Designing a minibinder against a bacterial MazG-like domain

A tryptophan sat at one end of our site, among phenylalanines and beside a run of acidic side chains. From there the surface stretched past a basic patch to a group of leucines. The target was a bacterial NTP pyrophosphohydrolase MazG-like domain-containing protein.

Target sequence: MTKLEEEIEELKEALLLGEKEKAKDELGDILFVLVNLSRFLKVHPEKALSRTIRKFKTRFRYVEKRLQSMGKSFEQSNLAEMDGLWEEAKARSKRKARGAKAS

Starting binder, a two-helix miniprotein of 78 residues: SNARLARQLTALFAAVLRPIMRRAGRQFIREEEEENGGDNLSPAERAEIRRRAAEFVSFVSAREMRKFKKRLKKYLAQ

Nothing here was measured in the laboratory; every structure and binding effect was a computational prediction. At each step a script made changes to the binder, and the result was compared with the baseline, the best design up to that point.

We began with D39E + A44E, which was predicted to be tolerated, ranking about level with the baseline. Binder position 39 lay in the connecting loop and position 44 in the second helix. Neither held a steady contact with the target before or after, which probably explained the indifference. The baseline stayed.

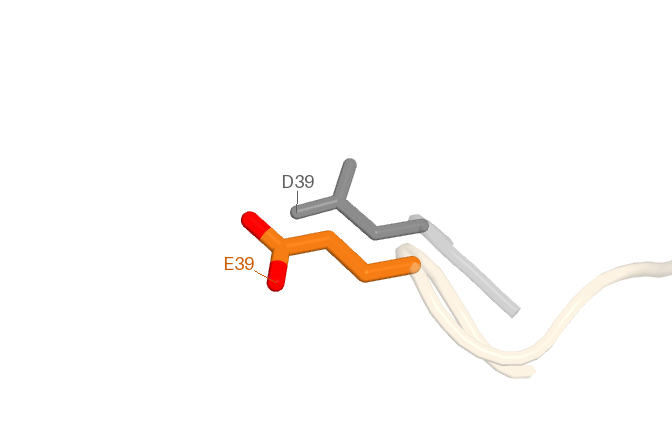
D39E, with no target residue near enough to draw; in close-ups the old side chain is gray, the new one orange and target residues blue. Dashes in these pictures mark polar contacts in a single prediction; some don't hold up in repeat predictions, and the text doesn't count them.

Next, R52N + F56Y + R66K was predicted to be severely damaging. No reliable binding pose emerged, so only the old contacts could guide us. On the second helix, binder Arg52 had paired with target Glu64, and binder Arg66 with target Asp83. Binder Phe56 had rested against the target's own Phe56, Lys57 and Phe60, a largely nonpolar spot that might not accommodate a hydroxyl.

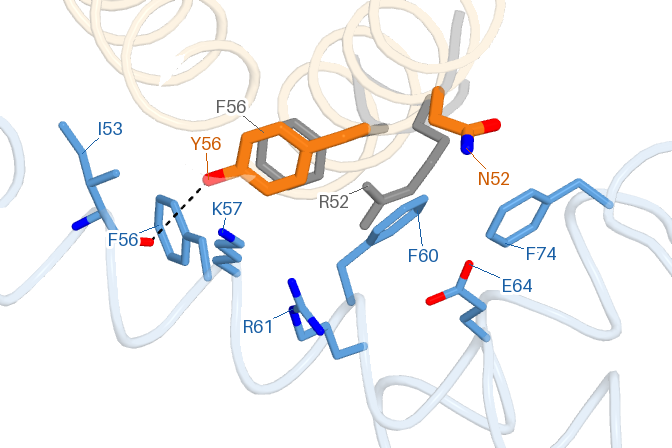
F56Y and R52N near target Phe56, Lys57, Phe60, Arg61 and Glu64.

For E32Q + R52Y + E55L, the predicted effect was strongly negative, again without a trustworthy pose. Binder Glu32 had formed salt bridges with target Lys57 and Arg61, which neutral glutamine could not reproduce. Leucine removed the like-charge clash of binder Glu55 with target Glu64 and Glu75, but any benefit was hidden, and the Arg52 salt bridge went too.

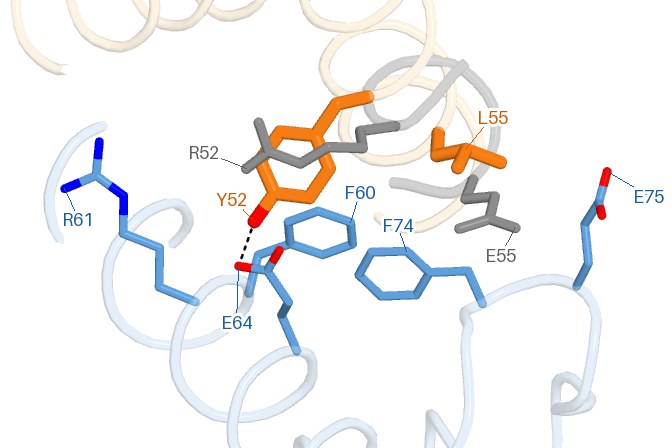
R52Y and E55L near target Phe60, Arg61, Glu64, Phe74 and Glu75.

L9F + F28L was computed to be highly unfavorable, leaving the binder's placement uncertain. On the first helix, Leu9 had touched target Leu15, while Phe28 had lain against target Lys57 and Phe60. One hydrophobic side chain grew and the other shrank, and this step could not separate their effects.

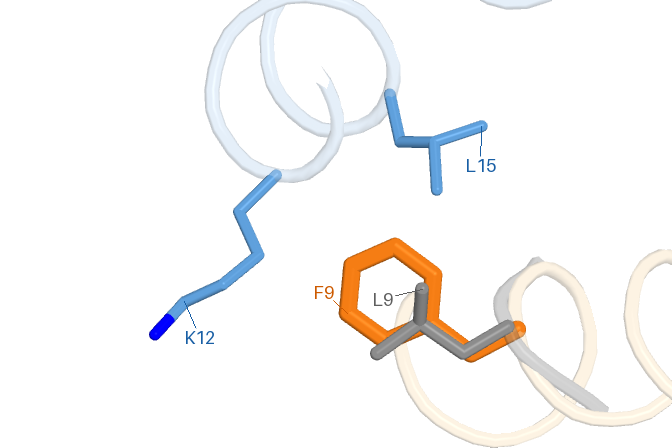
L9F laid onto the baseline pose, beside target Lys12 and Leu15.

Q8M + R63N + E64S was predicted to be tolerated, with no gain to carry forward. Binder Met8 kept the contact with target Leu15 and reached Lys20, while Ser64 gave up a faint touch on target Phe56. Binder Arg63 had bridged target Asp83 and Glu87 and leaned on Trp86; asparagine offered only a hydrogen bond to Asp83. Binder Lys67 now paired with Glu87, however, and may have compensated.

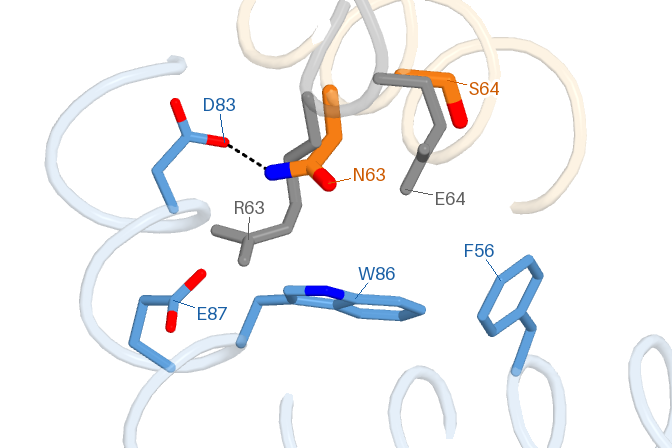
R63N and E64S with target Phe56, Asp83, Trp86 and Glu87.

E55D + F56W + R66L was predicted to bind far more weakly, and the model could not settle on a complex. Aspartate shortened a side chain that had reached target Phe60 and Phe74, while keeping its negative charge. Tryptophan may have crowded the space occupied by binder Phe56, and leucine could not replace the salt bridge to target Asp83.

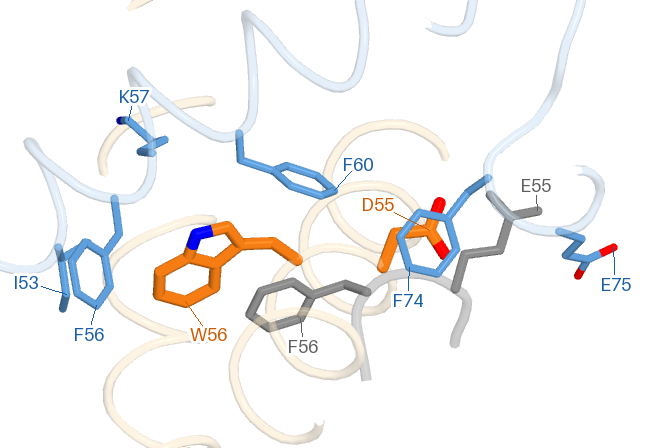
F56W and E55D near target Phe56, Lys57, Phe60, Phe74 and Glu75.

The predicted effect of L9P + E31P was also strongly negative, with no dependable pose. Proline lacks the backbone hydrogen a helix needs, so the first helix plausibly suffered. The changes also removed the leucine facing target Leu15 and the glutamate paired with target Arg54 and Lys57.

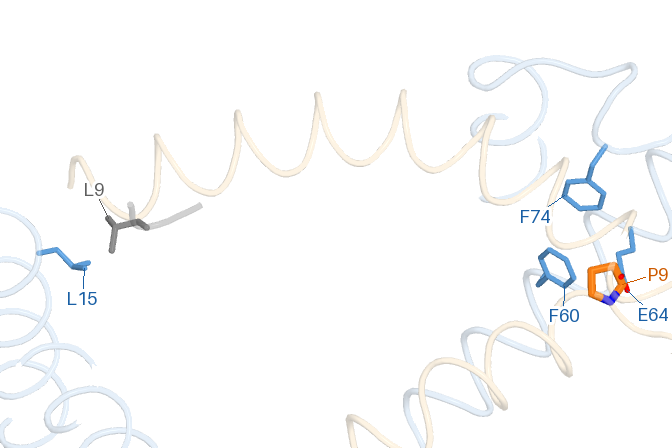
L9P laid onto the baseline pose, with target Leu15, Phe60, Glu64 and Phe74 drawn.

E55H + F59Y + E64Q was predicted to be advantageous and became the baseline. Binder His55 still lay against target Phe60 and Phe74, but now hydrogen-bonded to Glu75, where glutamate had met a like charge. Binder Tyr59 kept the old ring's contacts with target Phe60, Leu79, Met82 and Trp86 and added Phe74. It also hydrogen-bonded to the Asp83 side chain and the backbone of Met82 and Asp83. Binder Gln64, like its predecessor, only grazed target Phe56. Both new rings seemed suited to an aromatic patch with an acidic rim, though neither was tested alone.

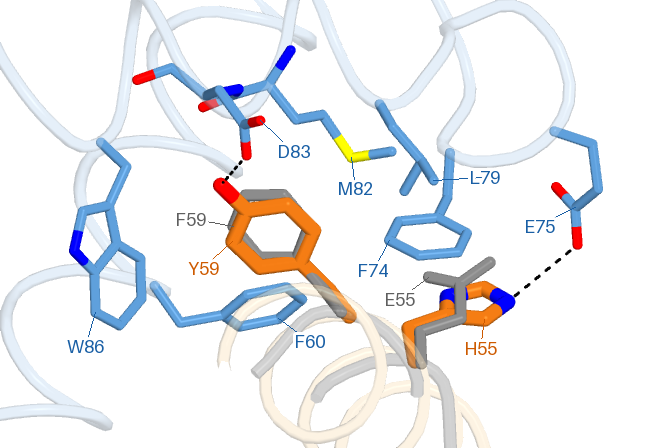
F59Y and E55H among target Phe60, Phe74, Glu75, Leu79, Met82, Asp83 and Trp86.

On this new baseline, L9R + Q27K + R52Q was predicted to be very damaging and yielded no credible pose. It put a charge opposite target Leu15 and removed the salt bridge to target Glu64. Binder Gln27 had hydrogen-bonded to the backbone of target Ser50 and touched Ile53; a lysine there might have been repelled by nearby Arg54.

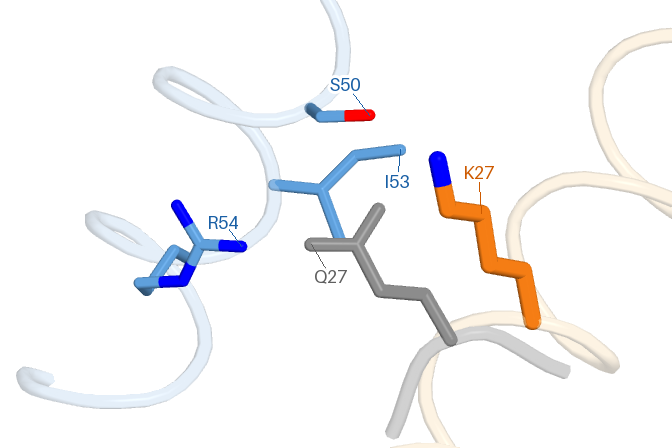
Q27K laid onto the baseline pose, beside target Ser50, Ile53 and Arg54.

L9F + E35N + Y59T was computed to be strongly unfavorable, and the binder shifted on the target. Its small Thr59 reached only target Phe60 and Trp86, losing the tyrosine's hydrogen bonds and much of its packing. Binder Asn35 lost the salt bridge to target Arg61, and Phe9 found no steady partner. An underfilled aromatic patch could have let the binder slip.

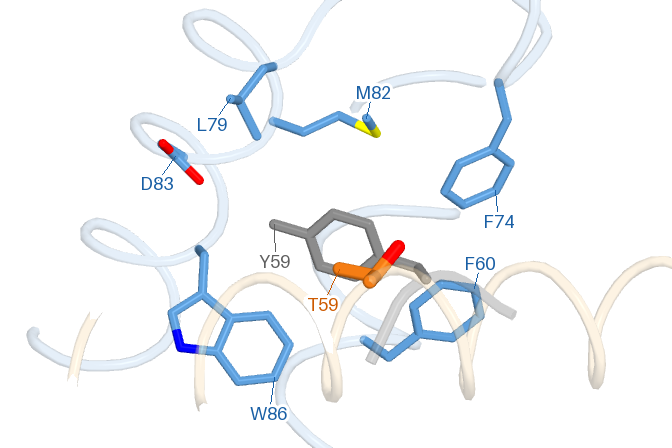
Y59T with target Phe60, Phe74, Leu79, Met82, Asp83 and Trp86.

Q27F + E31P + E35L was predicted to bind much more weakly, with its position unresolved. All three binder residues had made polar contacts, with target Ser50, Arg54, Lys57 or Arg61. Nonpolar side chains could not reproduce these, and the proline may also have distorted the helix.

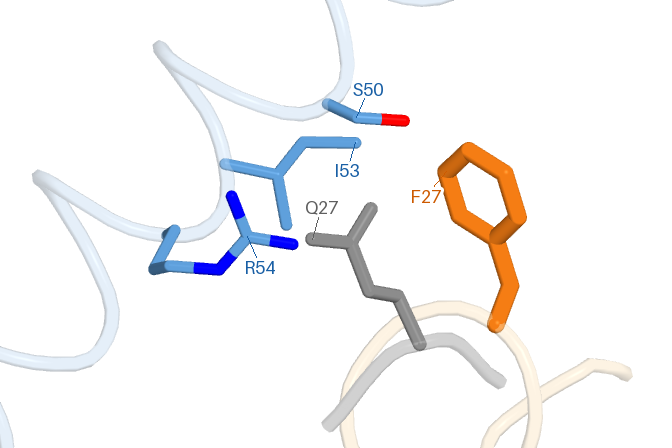
Q27F laid onto the baseline pose, beside target Ser50, Ile53 and Arg54.

For the more conservative Q8N + E32D + E35Q, the predicted effect was negative. Binder Asn8 gained a hydrogen bond to the backbone of target Leu15. But the shorter Asp32 held only target Arg61, letting go of Lys57, and neutral Gln35 lost Arg61. Although binder Glu31 picked up that arginine, the result suggested that both reach and charge mattered along this basic patch.

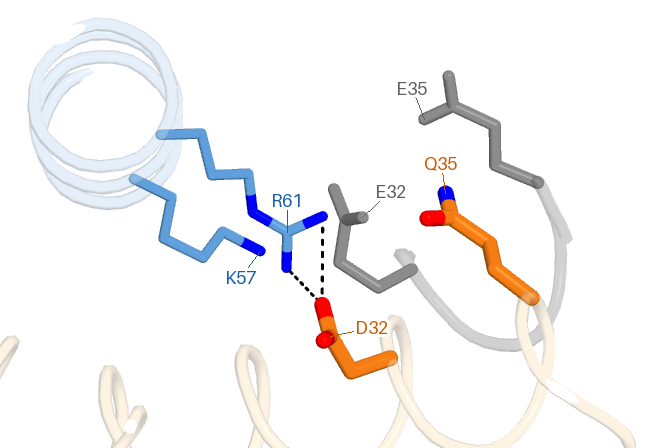
E32D and E35Q facing target Lys57 and Arg61.

E31P + R52M + V60L was predicted to be severely damaging, and no convincing complex formed. Proline again interrupted the first helix, and methionine could not form the salt bridge to target Glu64. Leucine added bulk where binder Val60 had fitted against target Phe56 and Trp86. Any of these might have contributed.

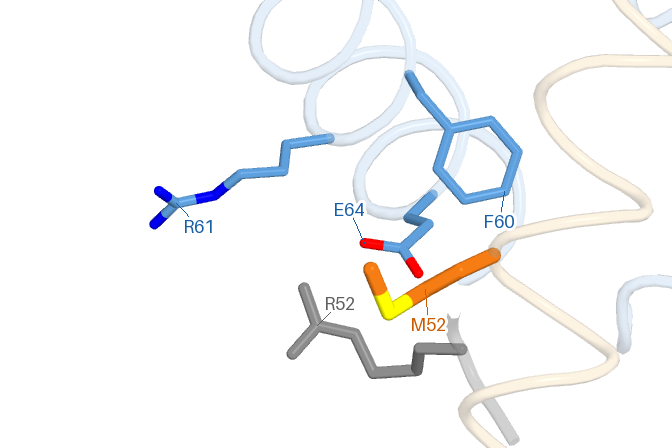
R52M laid onto the baseline pose, near target Phe60, Arg61 and Glu64.

F13Y + E31D + Y59F was computed to be unfavorable. Binder position 13 stayed clear of the target, and Asp31 preserved the salt bridges to target Arg54 and Lys57. Binder Phe59 kept the ring packing but lost the hydrogen bonds to target Met82 and Asp83. The missing hydroxyl was the likeliest cause, although the step did not isolate it.

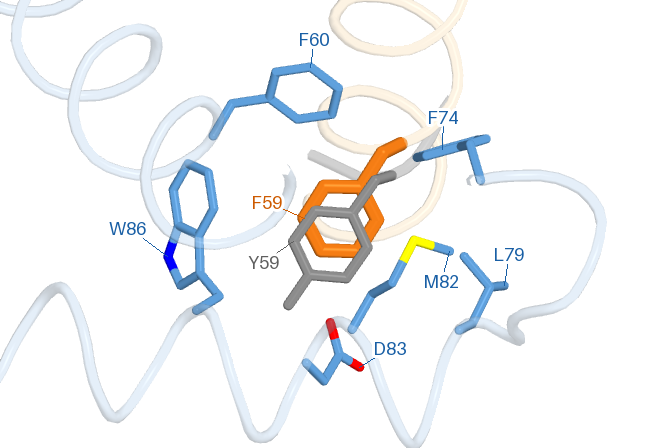
Y59F with target Phe60, Phe74, Leu79, Met82, Asp83 and Trp86.

Q8G + V16L + R23L was predicted to bind more tightly and replaced the baseline. Binder Leu16 sat against target Leu27, which valine had by then only brushed, and binder Leu12 gained contact with target Leu11. Gly8, like the glutamine before it, scarcely met the target. Binder Leu23 gave up hydrogen bonds to target Glu46 and Ser50 and only skimmed Leu49 and Ile53, while binder Gln27 gained a hydrogen bond to Ser50. Better leucine packing may have outweighed the losses, but the contacts did not fully explain the gain.

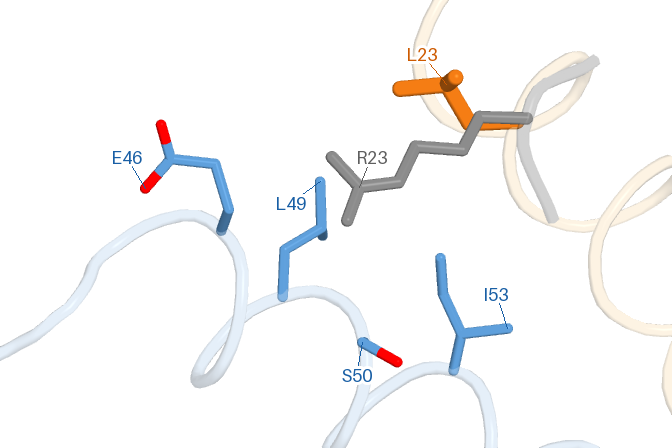
R23L beside target Glu46, Leu49, Ser50 and Ile53.

L9F + Y75W was predicted to be advantageous and was carried forward. Binder Phe9 covered target Leu11, Lys12 and Leu15, where leucine had reached only Leu15. Binder Trp75 lay against target Ile8 and Lys12, improving on the tyrosine's glancing contact with Lys12. Larger rings apparently suited this surface of aliphatic side chains. L9F had appeared in two losing variants, so its companion changes or the different baseline evidently mattered.

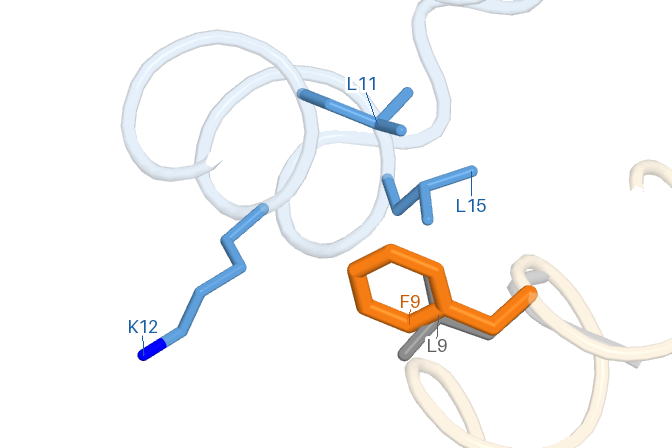
L9F against target Leu11, Lys12 and Leu15.

That design was the best overall, ranking far above the start with a confidently predicted interface. It combined E55H + F59Y + E64Q, Q8G + V16L + R23L and L9F + Y75W.

Final sequence: SNARLARGFTALFAALLRPIMRLAGRQFIREEEEENGGDNLSPAERAEIRRRAAHFVSYVSARQMRKFKKRLKKWLAQ

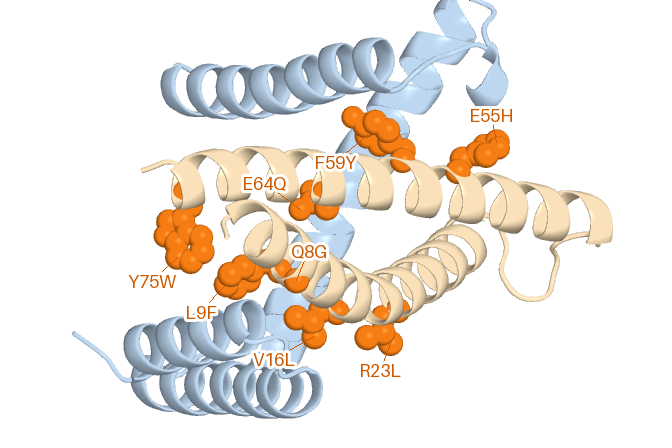
The whole final complex, with the target pale blue, the binder pale orange and side chains that differ from the start as orange spheres.

So what did this target want? Around its Phe56, Phe60, Phe74 and Trp86, the predictions favored binder rings able to reach the polar rim: tyrosine at 59 and histidine at 55, supported by Phe56 and Val60. Opposite target Arg54, Lys57 and Arg61, they favored glutamates at binder positions 31, 32 and 35, with Gln27 meeting target Ser50. Binder Arg52 and Arg66 paired with target Glu64 and Asp83, while Arg63 appeared replaceable. Against target Ile8, Leu11, Leu15 and Leu27, they favored ample hydrophobic side chains, namely the binder's Phe9, Leu12, Leu16 and Trp75.

The predictions disfavored variants that put proline in the first helix, shortened or neutralized its interface glutamates, replaced Arg52, enlarged binder Phe56, or stripped Tyr59 of its ring or hydroxyl. Because changes always came in groups, these preferences remained inferences about each position.